The target is endoribonuclease YbeY from Lachnospiraceae.

Target sequence: MIFCVENEVDAKFDFDIEEIARSVCEEVLRSENFPEEAQINMLITDDEGIHEMNREFRDIDRETDVLSFPNIEYETPGDFSVLNGPDRCNMVDPDNGSIYLGDIVINEKRVRSQALEYGHSEKREFAFLTAHSMFHLCGYDHMEEDEAKVMEQKQNDVLERLGITRDGN

Starting minibinder sequence: MKKLTIKQYLELILLIMSLLGVSYKEAREVHKNLDPKELEEILEEAAKEKYGDDEEKYAHMMSMIFQAFGYDQ

Predicted complex (target, then binder):
Amino acid sequence: MIFCVENEVDAKFDFDIEEIARSVCEEVLRSENFPEEAQINMLITDDEGIHEMNREFRDIDRETDVLSFPNIEYETPGDFSVLNGPDRCNMVDPDNGSIYLGDIVINEKRVRSQALEYGHSEKREFAFLTAHSMFHLCGYDHMEEDEAKVMEQKQNDVLERLGITRDGN
Amino acid sequence: MKKLTIKQYLELILLIMSLLGVSYKEAREVHKNLDPKELEEILEEAAKEKYGDDEEKYAHMMSMIFQAFGYDQ
Repeated sequence: MIFCVENEVDAKFDFDIEEIARSVCEEVLRSENFPEEAQINMLITDDEGIHEMNREFRDIDRETDVLSFPNIEYETPGDFSVLNGPDRCNMVDPDNGSIYLGDIVINEKRVRSQALEYGHSEKREFAFLTAHSMFHLCGYDHMEEDEAKVMEQKQNDVLERLGITRDGN
Repeated sequence: MKKLTIKQYLELILLIMSLLGVSYKEAREVHKNLDPKELEEILEEAAKEKYGDDEEKYAHMMSMIFQAFGYDQ
């Protein structure tokens, strides 16, 4: 996996942002059986930065906590047969041969406020938003109740396998 | 031409989406396939066409275009 993170606001947490994000992204790719080397970019920003990005566009899923920009259109969530289809050349990064899945934008202020609201660690909340975005980059959605349940279960399973628990102790 | 940061890249893609009325995927293809100078000119023309009667919005969009492509000052 090729993973790049830019922390434009120098957000400080009691965990290593890149280490946690990389671990979550790798576990999503493994659990979905992604067949090739993936590339993902992540931007860490705040309320002002994400509002500026949203000014011209609607939030995909959640207001102002995360933005996900999928590069790949799937016929079925988690079905990577599209990688061998006619649009492959637009998915491959020519510099390294990896499949560009897309970009993730995290609002660090919402990580903190939602961790406090939900009663768990900032690490757990950051990992959850990262996993949530990764499943969107793999073609999952939550427009319908059944889809939302499937996606939420997959997110929770990833965090459980990494030992990043909801209880946070 | 220096390499774009993740922030700069995303802002450029969002700018292309906004001004040309295209999807994220289409905006990435536009960015990938057009010469930077041609792309800048297309975006300036689109900003004038779309926001030319809204002085504040037009000035804002022109400022974003100049930031994305560099100003020679």

However plausible they seem, all structures and binding effects described here are computed predictions, not measurements.

Trial 1. With arginine in place of Lys25, does the binder become less sticky toward the target?

Prediction: No, it should become stickier. On the binder's second helix, Lys25 forms a salt bridge with target Asp87, whereas arginine only grazes target Asn71 and Glu73. These contacts do not explain the gain. This variant becomes the working design.

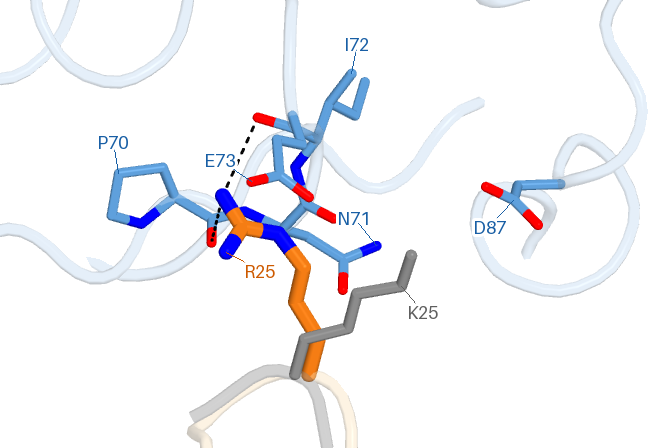
Arginine (orange) in place of binder Lys25 (gray), with target residues including Asn71, Glu73 and Asp87 in blue. The close-ups each come from a single predicted structure, whose polar contacts are dashed; the text follows the consensus of the predictions, so the two can differ.

Trial 2. Could tyrosine in place of Glu11, threonine in place of Ser23 and methionine in place of Glu29 weaken the interaction?

Prediction: Unlikely; they should strengthen it. On the binder's first helix, Glu11 sits near another negative charge, target Glu52. Tyrosine instead hydrogen-bonds to that residue and rests against it and target Met53 and Phe57. Methionine keeps contact with target Asn90 but loses a hydrogen bond, while loop position 23 has no lasting contact either way. Trading repulsion for packing plausibly helps, though no substitution is tested alone. All three carry forward.

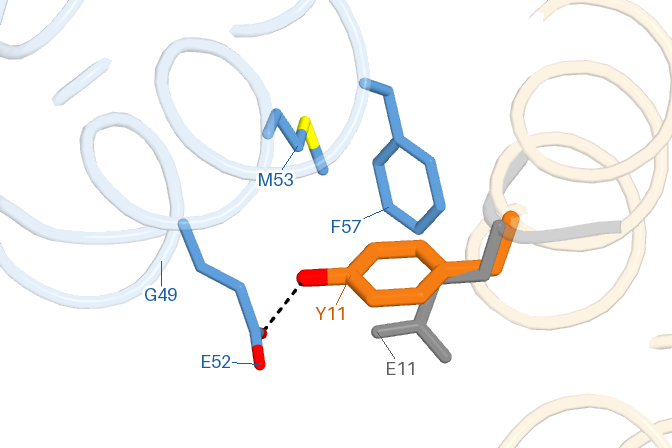
Tyrosine in place of binder Glu11, with target Glu52, Met53 and Phe57.

Trial 3. True or false: a variant with glutamine in place of Tyr11, phenylalanine in place of Leu15 and phenylalanine in place of Tyr24 would outperform the working design?

Prediction: False, it would underperform. Glutamine keeps the hydrogen bond to target Glu52 but loses tyrosine's packing, and binder position 15 leaves target Phe57. Lacking a hydroxyl, binder Phe24 cannot hydrogen-bond to target Asp103. Any of these losses could matter, and the substitutions are dropped.

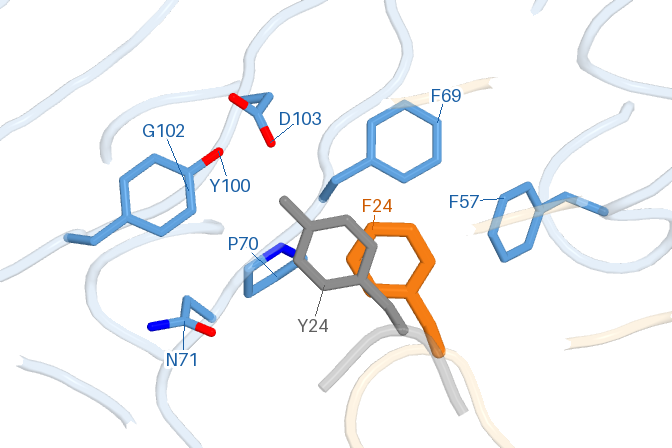
Phenylalanine in place of binder Tyr24, with target Phe57, Phe69 and Asp103.

Trial 4. Does phenylalanine in place of Tyr9 enhance binding to the target?

Prediction: No, modelled binding is essentially unaltered. This first-helix tyrosine only brushes target Tyr100 and Asp103, and phenylalanine still brushes the former, so the hydroxyl probably contributes little. The working design keeps Tyr9.

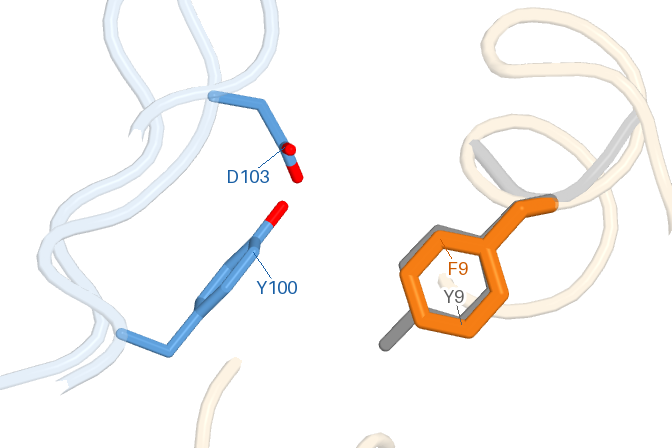
Phenylalanine in place of binder Tyr9, with target Tyr100 and Asp103.

Trial 5. Is a variant with tryptophan in place of Tyr24 and glutamate in place of Arg25 an improvement over the working design?

Prediction: No, it is a step backward. Tryptophan still meets target Phe69 but loses target Pro70, Asn71 and the hydrogen bond to Asp103. Glutamate puts a negative charge beside target Glu73, which Arg25 pairs with in the working design. Either change could hurt, and neither is kept.

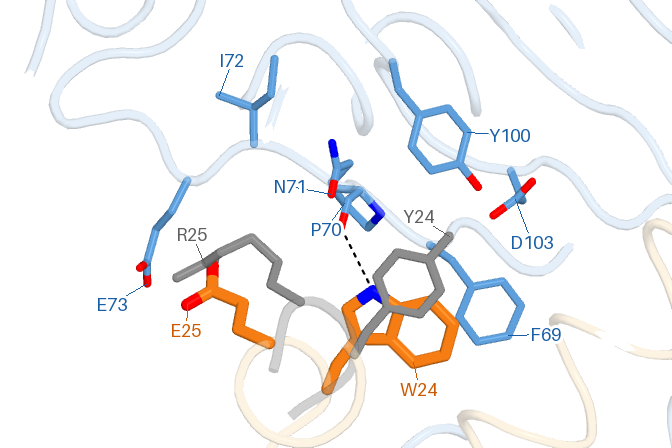
Tryptophan and glutamate in place of binder Tyr24 and Arg25, with target Phe69, Glu73 and Asp103.

Trial 6. With methionine in place of Ile6, does the binder become less sticky?

Prediction: Yes, it should be less sticky. Ile6, on the binder's first helix, nestles against target strand residues Cys4, Val5, Glu6, Asn41 and Met42. Methionine keeps these contacts and the backbone hydrogen bond to target Glu6, even adding target Leu43, so the contacts offer no clear explanation. Perhaps stiff, branched isoleucine fits better than a flexible chain. Ile6 stays.

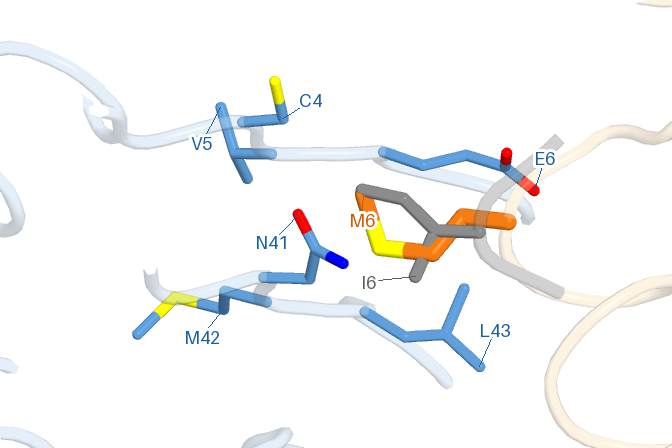
Methionine in place of binder Ile6, with target Cys4, Glu6, Asn41 and Leu43.

Trial 7. Could threonine in place of Leu14, glutamine in place of Tyr24 and arginine in place of Met64 weaken the interaction?

Prediction: Yes, they likely weaken it. The smaller threonine loses target Met53, and glutamine retains only target Phe69. Arginine, on the fourth helix, trades target Phe57 for a salt bridge with target Glu56. Binder Tyr11 also loses packing and its hydrogen bond. New polar contacts apparently cannot offset the thinner hydrophobic cover, and the working design stands.

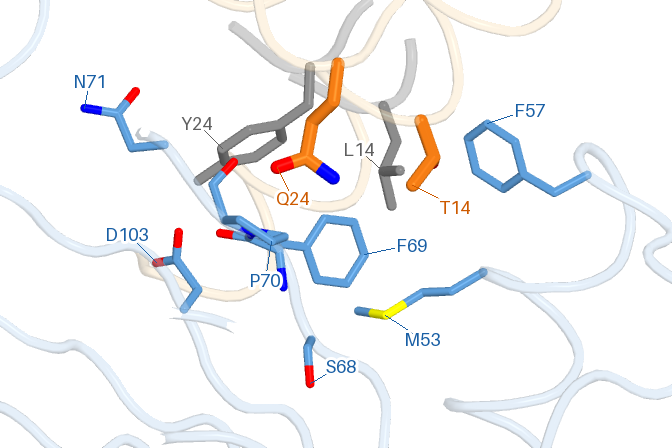
Threonine and glutamine in place of binder Leu14 and Tyr24, with target Met53, Phe57, Phe69 and Asp103.

Trial 8. True or false: a variant with lysine in place of Arg28 and alanine in place of Met29 would outperform the working design?

Prediction: False, it would underperform. Lysine exchanges a hydrogen bond to target Asn71 for one to target Tyr100 and gains a salt bridge with target Asp103. However, alanine hardly reaches target Asn90, and binder Leu10 and Tyr24 lose some packing, which may outweigh the new charge pair. Both substitutions are discarded.

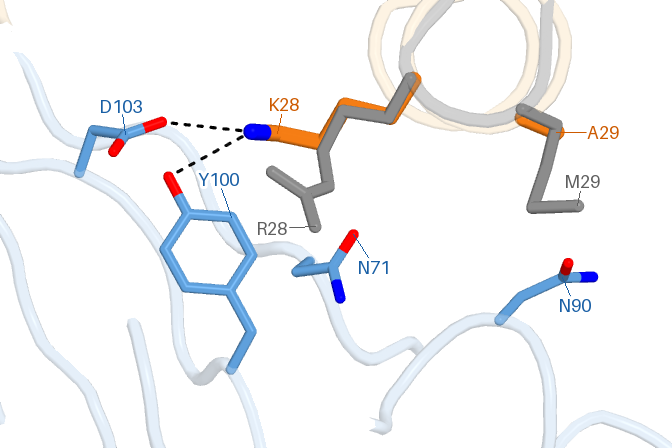
Lysine and alanine in place of binder Arg28 and Met29, with target Asn71, Asn90, Tyr100 and Asp103.

Trial 9. Do valine in place of Leu10, aspartate in place of Leu14 and histidine in place of Arg28 enhance binding?

Prediction: No, they greatly reduce expected binding. Both leucines cover target Met53 and Phe69, while the arginine meets target Asn71 and Tyr100. The variant cannot be placed reliably on the target, so its contacts are unknown. Burying charged aspartate against a hydrophobic patch is one plausible cause. Nothing carries forward.

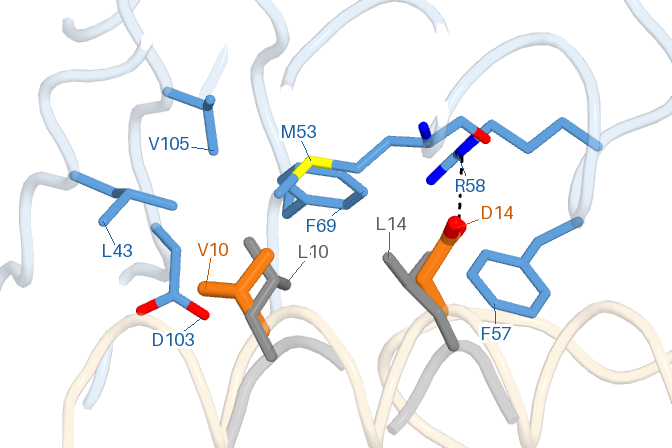
Valine and aspartate in place of binder Leu10 and Leu14, with target Met53, Phe57 and Phe69.

Trial 10. Is lysine in place of Tyr11 an improvement over the working design?

Prediction: No, it is about on par. Tyrosine's hydrogen bond and packing give way to a salt bridge with target Glu52, while binder Lys57 loses its bridge to target Glu56. Charge pairing seems able to stand in for aromatic packing here. Tyr11 remains.

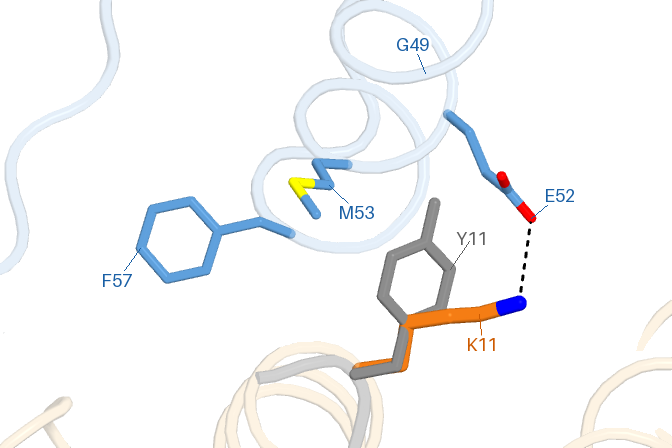
Lysine in place of binder Tyr11, with target Glu52, Met53 and Phe57.

Trial 11. With glutamate in place of both Ile6 and Lys7, does the binder become less sticky?

Prediction: Yes, it should be far less sticky. Binder position 6 loses part of its strand packing and brings a negative charge near target Asp103. Position 7 gives up its salt bridge with target Glu8 and now faces like charges on target Glu6 and Glu8. This acidic surface probably repels the pair, which is dropped.

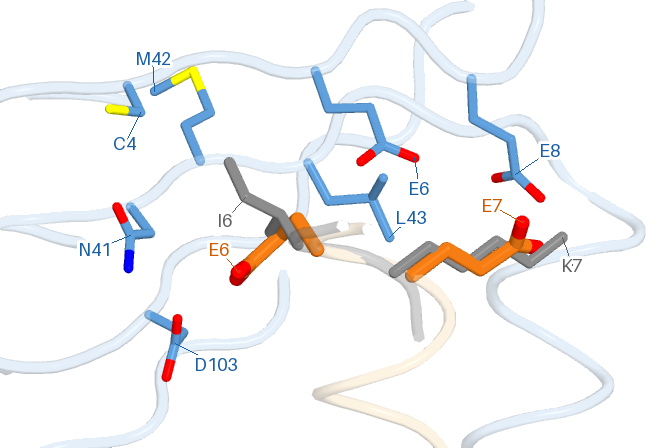
Glutamates in place of binder Ile6 and Lys7, with target Glu6, Glu8 and Asp103.

Trial 12. Could phenylalanine in place of Lys7 weaken the interaction?

Prediction: Yes, it likely weakens it greatly. The ring lies against target Glu8, Leu43 and Met53, but the salt bridge to target Glu8 and the backbone hydrogen bond to target Glu6 vanish. Binder Tyr11 loses its hydrogen bond too. Together with trial 11, this suggests that lysine's positive charge matters. Lys7 stays.

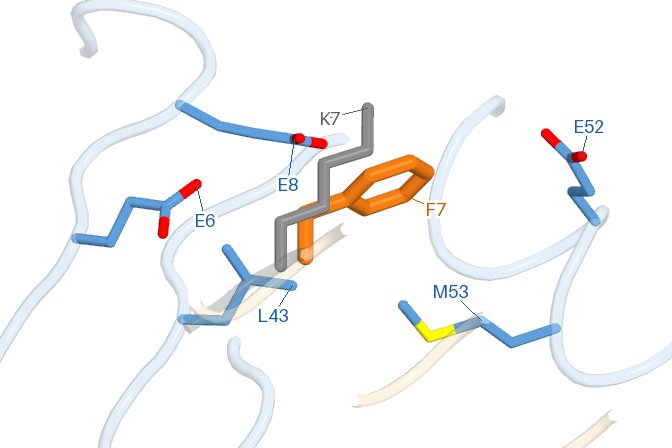
Phenylalanine in place of binder Lys7, with target Glu6, Glu8, Leu43 and Met53.

Trial 13. True or false: a variant with arginine in place of His60 and isoleucine in place of Met64 would outperform the working design?

Prediction: True, it would outperform it. On the fourth helix, arginine turns a hydrogen bond with target Glu56 into a salt bridge. Isoleucine keeps the contact with target Phe57, and binder Met61 joins it, although binder Tyr24 loses some packing. Adding a charge pair while keeping that ring covered may explain the gain. Both substitutions carry forward.

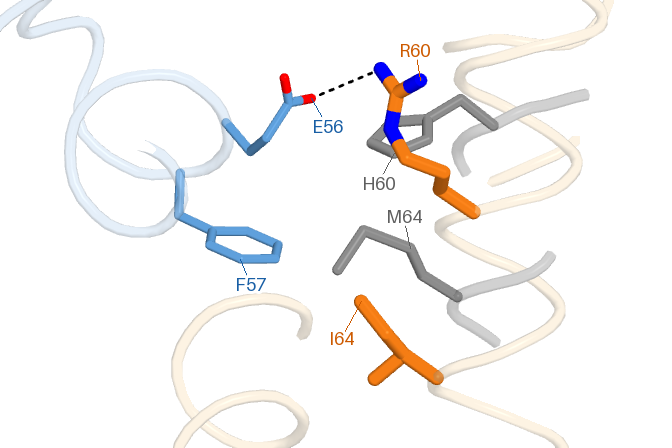
Arginine and isoleucine in place of binder His60 and Met64, with target Glu56 and Phe57.

Trial 14. Do isoleucine in place of Tyr24, asparagine in place of Arg25 and isoleucine in place of Arg28 enhance binding?

Prediction: No, they reduce modelled binding. Binder Ile24 only skims target Ser68 and Phe69 and cannot hydrogen-bond to target Asp103, while binder Ile28 loses target Tyr100. Asparagine's new hydrogen bond to target Glu73 apparently does not compensate. The working design is unchanged.

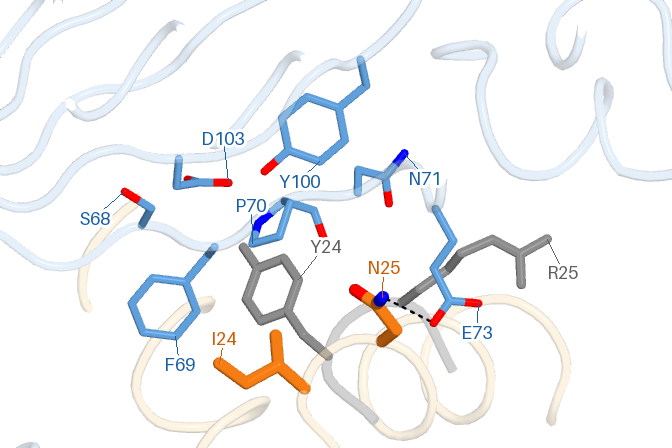
Isoleucine and asparagine in place of binder Tyr24 and Arg25, with target Phe69, Glu73 and Asp103.

Trial 15. Is a variant with glutamate in place of Tyr9 and arginine in place of Lys57 an improvement over the working design?

Prediction: Yes, an improvement. Neither residue at binder position 9 holds a lasting target contact. Arginine keeps lysine's salt bridge with target Glu56 and adds a hydrogen bond to that residue's backbone. Elsewhere, binder Tyr24 regains target Pro70 and Asn71, and binder Arg28 pairs with target Asp103. These contacts may all help, but the two substitutions cannot be judged separately. Both are kept.

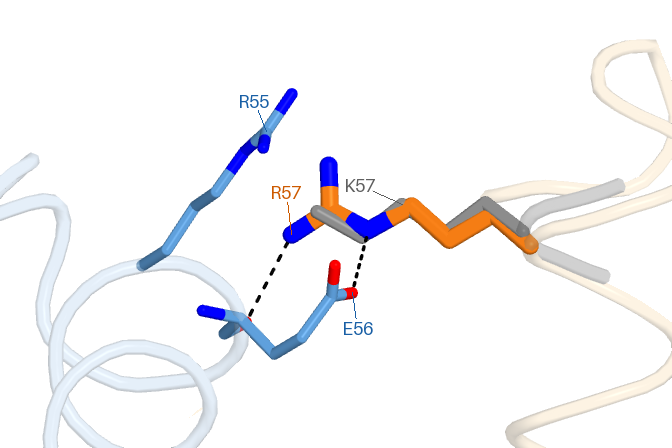
Arginine in place of binder Lys57, with target Arg55 and Glu56.

This working design is the best overall, with a confidently modelled interface and far better predicted binding than the start. It carries Glu9, Tyr11, Thr23, Arg25, Met29, Arg57, Arg60 and Ile64.

Final sequence: MKKLTIKQELYLILLIMSLLGVTYREARMVHKNLDPKELEEILEEAAKEKYGDDEERYARMMSIIFQAFGYDQ

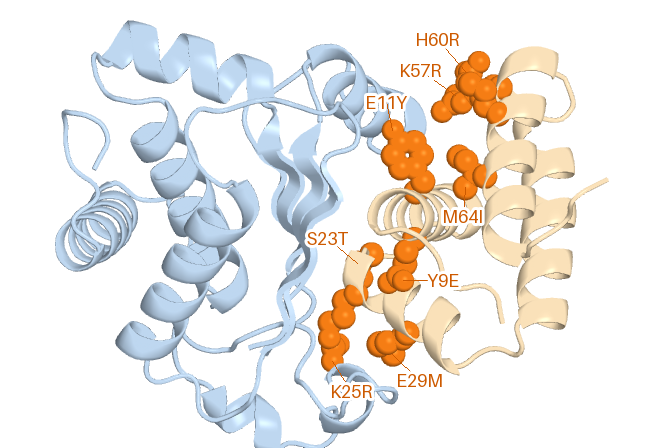
The final complex, with the target pale blue, the binder pale orange and side chains that differ from the start as orange spheres.

Against this target, the predictions favor a first helix with branched Ile6 on the target's strands, positive Lys7 beside target Glu8, and hydrophobic Leu10 and Leu14 over the patch formed by target Met53, Phe57 and Phe69. Binder position 11 accepts tyrosine or lysine opposite target Glu52.

On the second helix, they favor Tyr24, whose ring meets target Phe69 and whose hydroxyl reaches target Asp103, along with arginines at 25 and 28. On the fourth, they favor arginines at 57 and 60 around target Glu56 and a hydrophobic residue at 64 against target Phe57. The evidence is most direct for binder positions 6, 7, 11 and 25, each tested alone. The predictions disfavor acidic side chains facing the target's carboxylates, small or polar ones over its hydrophobic patch, and hydrophobic bulk in place of the binder's Lys7 salt bridge.